Shaping a nanobody against a DUF5655 protein

The target was a DUF5655 domain-containing protein from the bacterium Nocardioides, and the sequence used may be just one domain of it. The site lay mainly along a helix and the loop and strand that follow it, with a few residues from elsewhere in the chain.

Target sequence: MTGSVDEFFDGDPTARQIHDRLVGEFTAVEGVVVHVSRSQVAYRLGRTFAIEWRPGRYLRSEVPLVLSLPLRQRLESTRFKQVVQVARGTWMHHLELRSAAEVDDEVRRWIRLARGQAQEPRT

The binder was a 115-residue nanobody, with the usual framework and three variable loops, CDR1 to CDR3. Residues are numbered sequentially along each chain, not by an antibody scheme.

Starting nanobody: QVQLQESGGGLVQPGGSLRLSCAASGSISSLDLMGWYRQPPGKQREWVATIFKSGTLVYADSVKGRFAISRDNAKNTVYLQMNDLKPEDTAVYYCNALKNGRVSWGQGTQVTVSS

A model of the two together, with the target as the first chain:
């Protein structure tokens, strides 16, 4: 069953508040495609540049929301719970977000970086 | 895809007000969200406000308390009421909408705040 972004966050007001602080960055440019599944909301510009998911649906976790950002480089920040190379030239950065206040300028800069890289031609 | 057309831009003095409109080619009640963005001269497009299908409203910190997003489903139109305008609000304002996983954009309307 595919649903709307609103339905994905139903019943989790903390995750919703965090998402509300993020969504303007995800949809700020032409050509963004949003795919809502049971497990995640994915944002694409040809390539996926951001993924939102709720670990409490699948794990014993109190983390309301994880933001996952694929980037062509590994970022050095202690804020990432995990950084995994998922393909040659692609590093997935998993950021746990527990409150809307954690969505700050640094997080917004990371989203803009991932979004910009998704628009770059492959070489 | 939804076609969108902005209107209501213009020249206004600091402290003034404008109301922007974004008319949609179809029903807006089925859209996941609609939003307003702006591109100041020489800068990247930045987010201003979003209205979700649920009616939830979200604003950028720079406009909170001065701008209000709203919609009229019967007219298939979203509005941006802009009050207490400042020179830094000068930009081309764009609306967008999300439907069926795709984001559609209008062509933009110029707002200039200048004495």
């Amino acid at each position: 069953m595919t649903g709307s972004v609103d339905e994905f966050f139903d019943g989790d007001p903390t995750a919703r508040q965090i998402h509300d602080r993020l969504v303007g960055e995800f949809t700020a440019v032409e050509g963004v495609v949003v795919h809502v599944s049971r497990s995640q909301v994915a944002y694409r510009l040809g390539r996926t540049f951001a993924i939102e998911w709720r670990p409490g649906r699948y794990l014993r976790s109190e983390v309301p929301l994880v933001l996952s950002l694929p980037l062509r480089q590994r970022l050095e920040s202690t804020r990432f719970k995990q950084v995994v190379q998922v393909a040659r030239g692609t590093w997935m950065h998993h950021l746990e977000l527990r409150s809307a206040a954690e969505v700050d300028d640094e997080v917004r800069r990371w989203i803009r970086l991932a979004r910009g890289q998704a628009q770059e031609p492959r070489t | 895809q939804v076609q969108l057309q902005e209107s209501g831009g213009g020249l206004v003095q600091p402290g003034g007000s404008l109301r922007l409109s974004c008319a949609a080619s179809g029903s807006i009640s089925s859209l996941d969200l609609m939003g307003w963005y702006r591109q100041p001269p020489g800068k990247q497009r930045e987010w201003v406000a979003t209205i979700f299908k649920s009616g939830t409203l979200v604003y950028a910190d720079s406009v909170k308390g001065r701008f209000a997003i709203s919609r009229d489903n019967a007219k298939n139109t979203v509005y941006l009421q802009m009050n207490d305008l400042k020179p830094e609000d000068t930009a081309v304002y764009y609306c967008n909408a999300l439907k069926n996983g795709r984001v559609s954009w209008g062509q933009g309307t110029q707002v200039t705040v200048s004495s």

All structures and binding outcomes here were computed, and none was measured in the lab.

At the start, the nanobody's CDR2 and framework residues Tyr37 and Trp47 met the target helix between His19 and Ala28, while CDR3 ran alongside target Val32 to Val34. Each step applied a script's edits to the incumbent, the best design so far, and was judged against it.

The first step, K53Y/L98F, greatly reduced predicted binding. Lys53 in CDR2 had only grazed target Asp6, while Leu98 in CDR3 had packed against target Val34. The variant had no reliable pose. A bulkier ring may have fitted poorly beside the valine, though either edit could have been responsible.

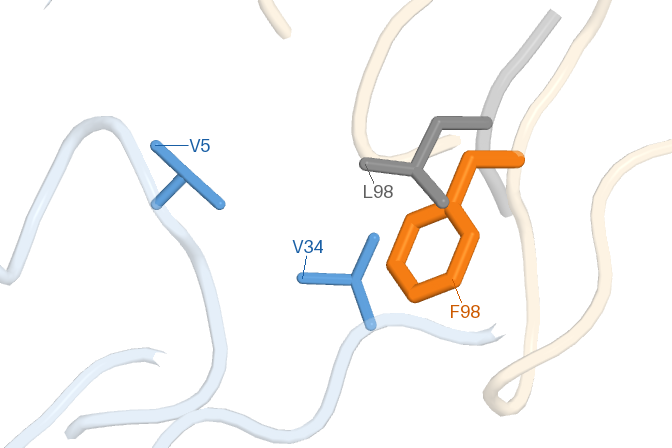
L98F beside target Val5 and Val34, with the old side chain in gray, the new one in orange and target residues in blue. Each close-up shows one of several predicted models, with close polar atoms joined by dashes; the text counts only contacts that most of the models share.

With F52M/G101W, predicted binding also fell sharply. The nanobody's Phe52 had rested on target His19, Asp20 and Val23, and its Gly101 had formed a backbone hydrogen bond with target Val34. Methionine gave up a flat ring and tryptophan added bulk where two backbones met, either of which could explain why no dependable pose emerged.

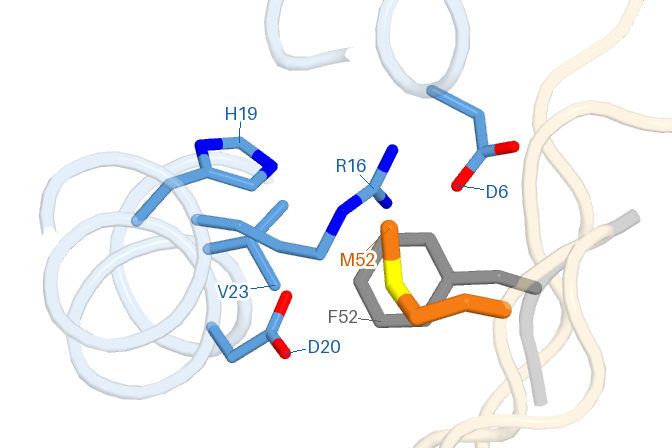
F52M among target Arg16, His19, Asp20 and Val23.

S54W/V58S, both in CDR2, left predicted binding about unchanged. Trp54 packed on target Asp6 in place of serine's backbone hydrogen bond. Ser58 kept valine's packing on target Asp20 and added a hydrogen bond to its backbone, and the nanobody's Leu33 settled against target Val23. Gains and losses may have cancelled, and the incumbent stayed.

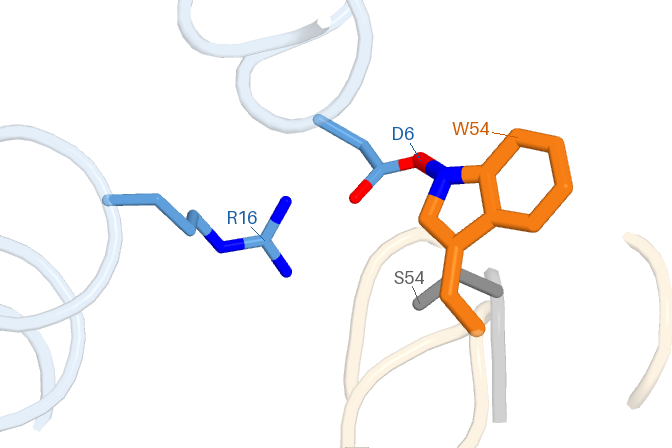
S54W near target Asp6 and Arg16.

Predicted binding was reduced by V58N/N100G. Like serine, the nanobody's Asn58 packed on target Asp20 and hydrogen-bonded to its backbone, but Ser54 lost its bond to target Asp6. Position 100 in CDR3 made no lasting contact before or after. The lost bond or a more flexible loop might have been the cost.

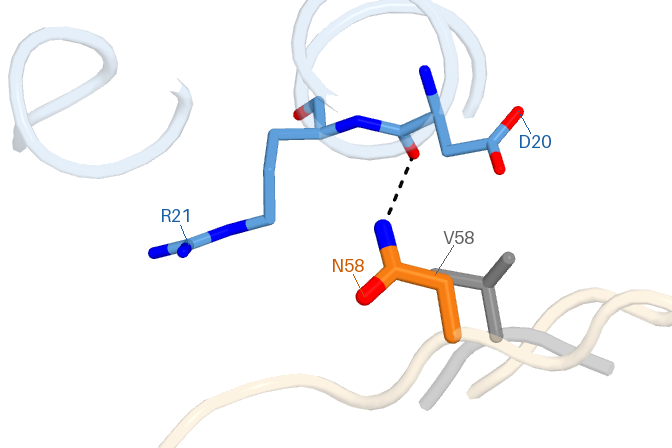
V58N next to target Asp20 and Arg21.

Next came F52L/G101S, and a large reduction in predicted binding. With no trustworthy pose, there were no new contacts to inspect. Leucine kept position 52 hydrophobic but may not have covered target His19, Asp20 and Val23 as the ring had. The simultaneous edit opposite target Val34 left the cause open.

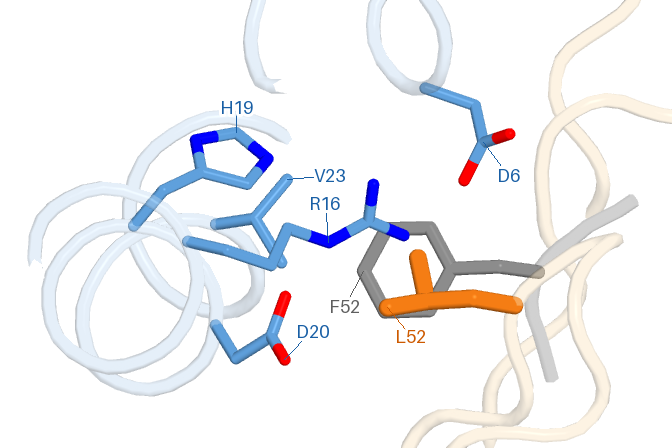
F52L facing target His19, Asp20 and Val23.

The CDR3 pair L98E/V103I reduced predicted binding heavily, again leaving the pose uncertain. Leu98 had covered target Val34, and Val103 had packed on target Thr27 and Val32 while pairing with the latter's backbone. A charge against a valine seemed the harsher change, although isoleucine's extra carbon may also have crowded the fit.

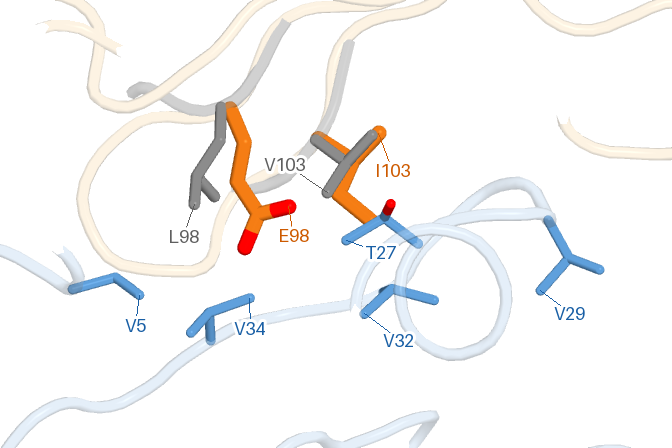
L98E/V103I laid onto the incumbent's pose, with target Thr27, Val32 and Val34.

D32N/G101S reduced predicted binding. In CDR1, Asn32 packed on target Ser4, which aspartate had only brushed. The nanobody's Ser101 kept the backbone bond to target Val34 and added another to the same backbone. These contacts did not explain the decline. Since serine was compatible with a pose here, F52L became the likelier cause of the earlier collapse.

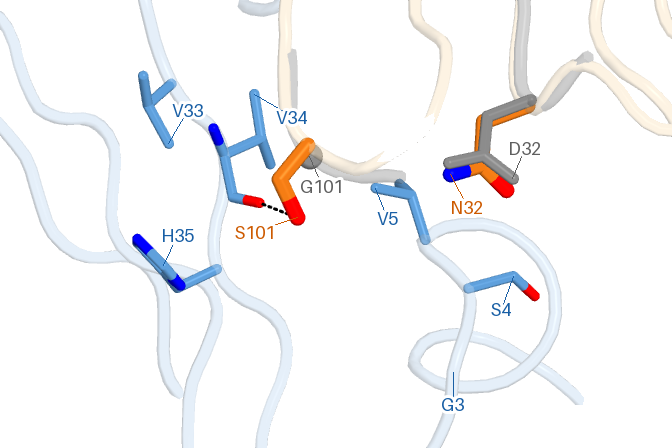
G101S and D32N, with target Ser4, Val5 and Val34.

L31I/L33F, both in CDR1, improved predicted binding and became the incumbent. Position 31 had no persistent contact with either side chain. Phe33, however, packed on target Val23 and Thr27, where leucine had scarcely reached Val23, and framework Arg45 gained a salt bridge to target Glu30. The larger ring plausibly filled spare room against the helix, though it was not tested alone.

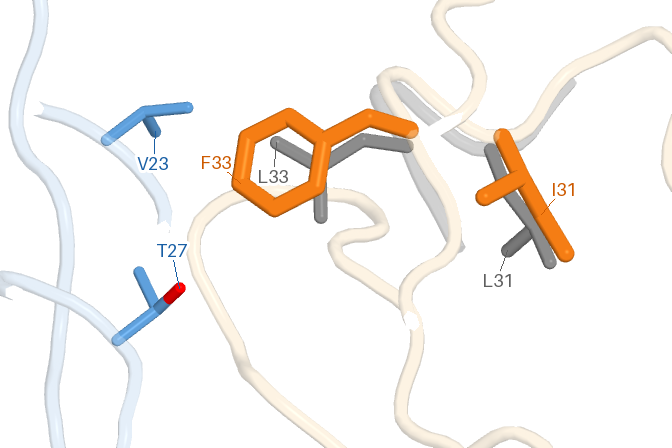
L33F and L31I, with target Val23 and Thr27.

Under V58Y/G101Y, predicted binding dropped steeply and no convincing pose remained. The nanobody's Val58 had sat on target Asp20, and its Gly101 against the backbone of target Val34. Tyrosine may have been too large for either place, echoing the earlier tryptophan at 101.

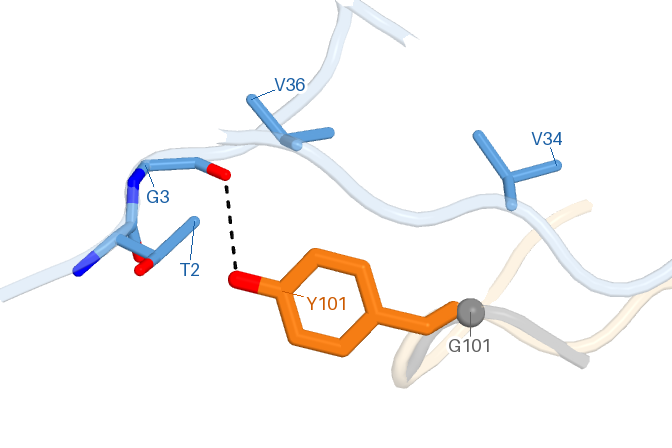
G101Y near target Gly3, Val34 and Val36.

F33R/T56F likewise brought a large reduction in predicted binding, with no settled pose. It replaced the CDR1 ring on target Val23 and Thr27 with a charged side chain, and enlarged a CDR2 residue that had lightly touched target Asp20. Losing the hydrophobic packing was a plausible cause, but the edits could not be separated.

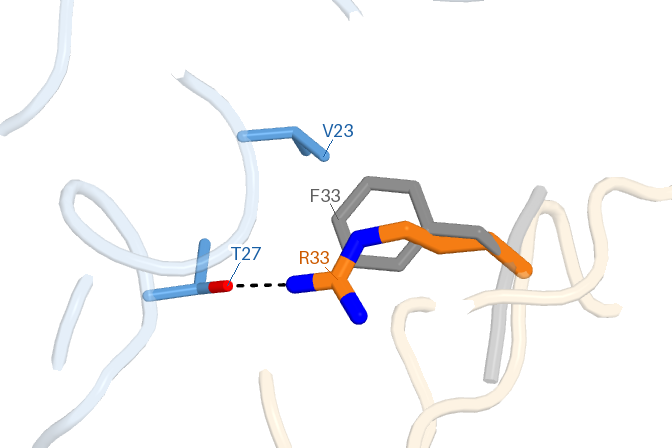
F33R opposite target Val23 and Thr27.

Predicted binding was much reduced by F52E/V58R. In this incumbent, the nanobody's Phe52 lay on target Arg16, Asp20 and Val23, and its Val58 on Asp20. No reliable pose was found. Glutamate may have been repelled by target Asp20 and arginine by nearby target Arg21, on top of the loss of the ring.

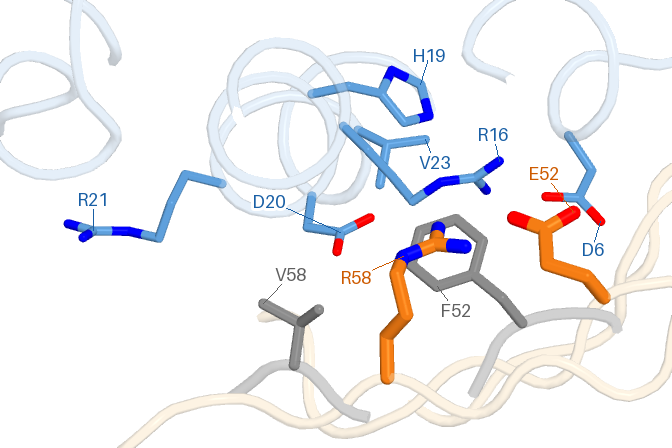
F52E/V58R among target Arg16, Asp20, Arg21 and Val23.

S54D/G101S improved predicted binding and was carried forward. Where the nanobody's Ser54 had made only glancing contact, Asp54 formed a salt bridge with target Arg16, despite lying near the like charge of target Asp6. Ser101 again added a bond to the backbone of target Val34. Elsewhere in the nanobody, Thr56 bonded to target Arg16 and Val103 paired with the backbone of target Val32, while Arg45 lost its salt bridge. Because Ser101 had also appeared in poorer variants, Asp54 looked the likelier source of the gain.

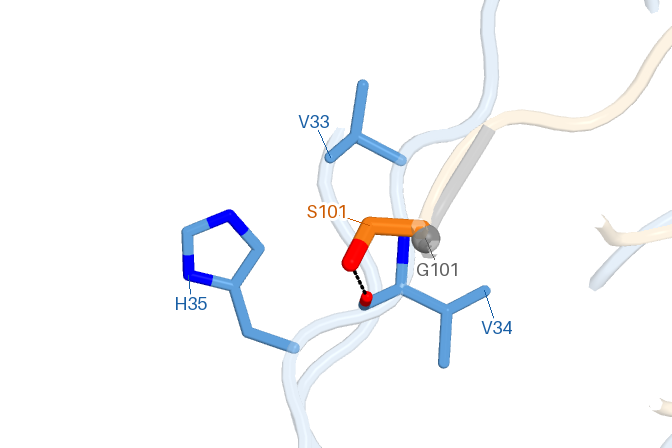
G101S beside target Val33, Val34 and His35.

With D32E/S101G, predicted binding improved again, giving a new incumbent. The nanobody's longer Glu32 kept aspartate's hydrogen bond to the backbone of target Val5 and added packing on Ser4 and Val5. It came close to target Asp6, while Asp54 no longer did. The restored Gly101 kept only its backbone bond to target Val34. Val58 gained packing on target Arg21, and the bonds just gained by Thr56 and Val103 disappeared. Glutamate's reach may have helped, and serine at 101 was evidently dispensable.

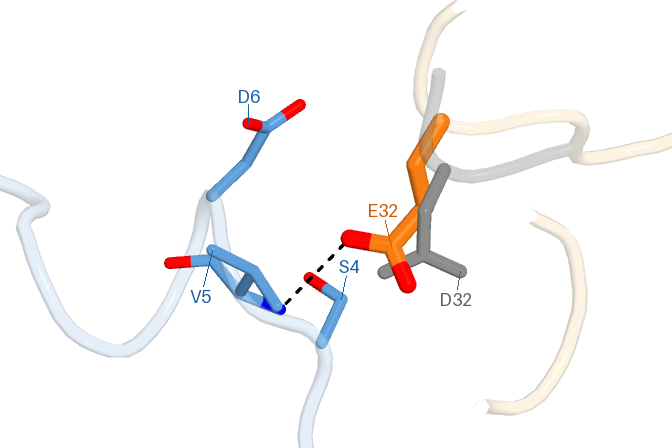
D32E against target Ser4, Val5 and Asp6.

G101P/V103S in CDR3 reduced predicted binding severely and gave no credible pose. Proline has no backbone NH and restricts the chain's shape, so it may have disrupted the pairing with target Val34. Serine also offered less hydrophobic surface to target Thr27, where Val103 had packed.

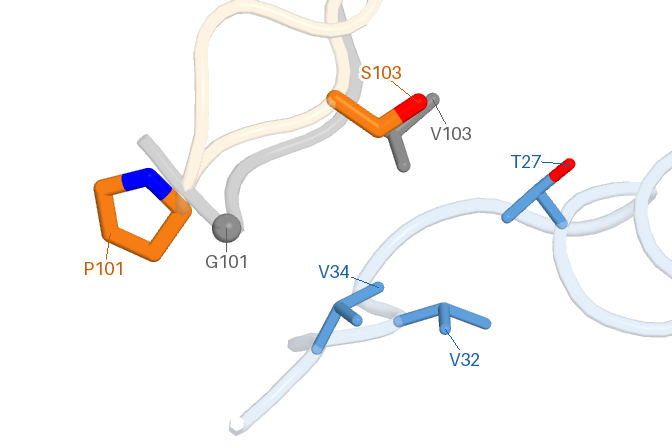
G101P/V103S laid onto the incumbent's pose, with target Thr27, Val32 and Val34.

After F33S/F52R, predicted binding was far lower. Both nanobody rings had packed on target Val23. Ser33 made no stable contact, while Arg52 still packed on target Asp20, formed salt bridges to Asp6 and Asp20, and hydrogen-bonded to His19, though it sat near the positive Arg16. The nanobody's Val58 and Tyr59 both let go of target Arg21. The new polar contacts apparently could not make up for these losses and an uncovered Val23.

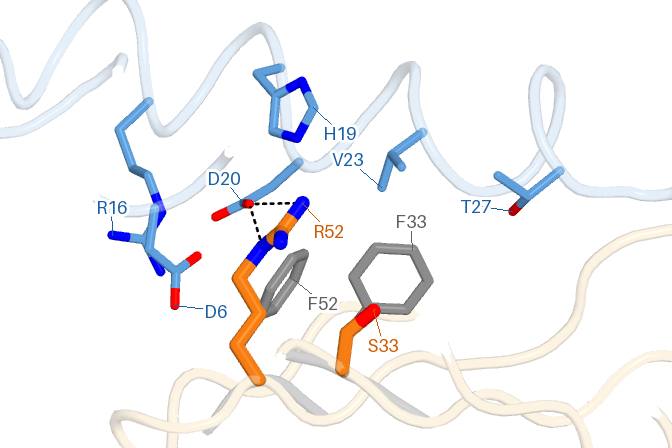
F52R/F33S with target Asp6, Arg16, His19, Asp20 and Val23.

Y59W/G101E greatly reduced predicted binding, and the pose was unresolved. Tyr59 in CDR2 had bonded to target Arg21 through its backbone, which tryptophan could in principle also do. Suspicion therefore leaned toward the long, charged glutamate opposite target Val34, without proof.

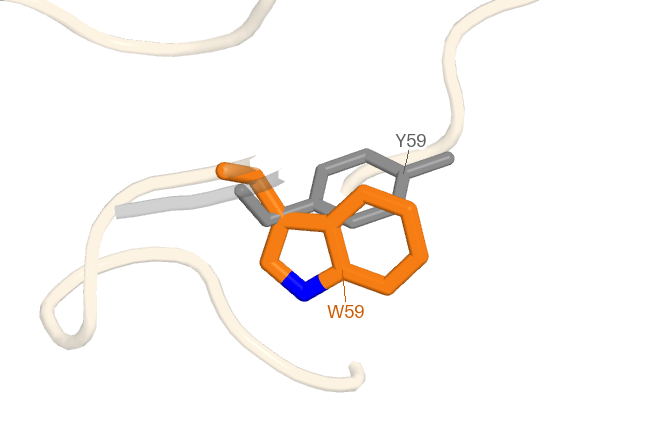
Y59W laid onto the incumbent's pose, with no target residue close enough to draw.

The best design overall was the incumbent set by D32E/S101G. It differed from the start by L31I/D32E/L33F/S54D, had a confidently modelled interface, and showed greatly improved predicted binding.

Final nanobody: QVQLQESGGGLVQPGGSLRLSCAASGSISSIEFMGWYRQPPGKQREWVATIFKDGTLVYADSVKGRFAISRDNAKNTVYLQMNDLKPEDTAVYYCNALKNGRVSWGQGTQVTVSS

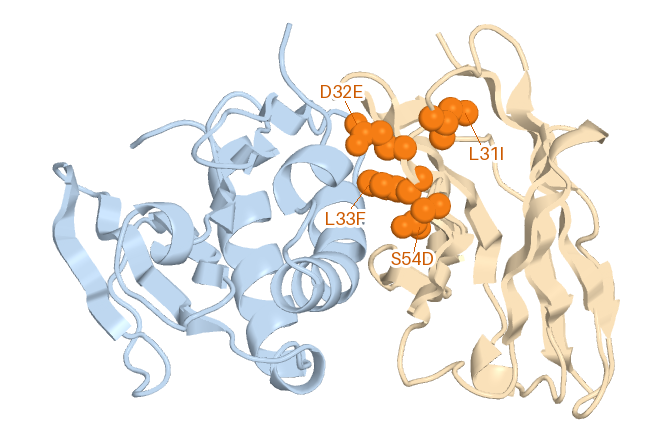
The final complex, with the target in pale blue, the nanobody in pale orange and side chains that differ from the start as orange spheres.

For this target, the predictions favored aromatic cover of its Val23 by nanobody Phe33 and Phe52. Framework residues held the helix and following loop, with Tyr37 and Trp47 on target Gly24, Tyr37 and CDR3's Asn96 hydrogen-bonded to Thr27, and Trp105 across Ala28 to Glu30. Around that core they favored acidic nanobody side chains: Asp54 for target Arg16, the unedited Asp61 for Arg21, and Glu32 reaching Ser4 and Val5. Compact hydrophobic residues suited positions 58, 98 and 103, and position 101 took glycine or serine, with its backbone paired to target Val34.

The predictions argued against removing either ring, placing a large, charged or proline residue at 101, or trading hydrophobic packing for extra polar bonds. Since every edit came with a partner, those warnings rested on recurring patterns rather than isolated tests.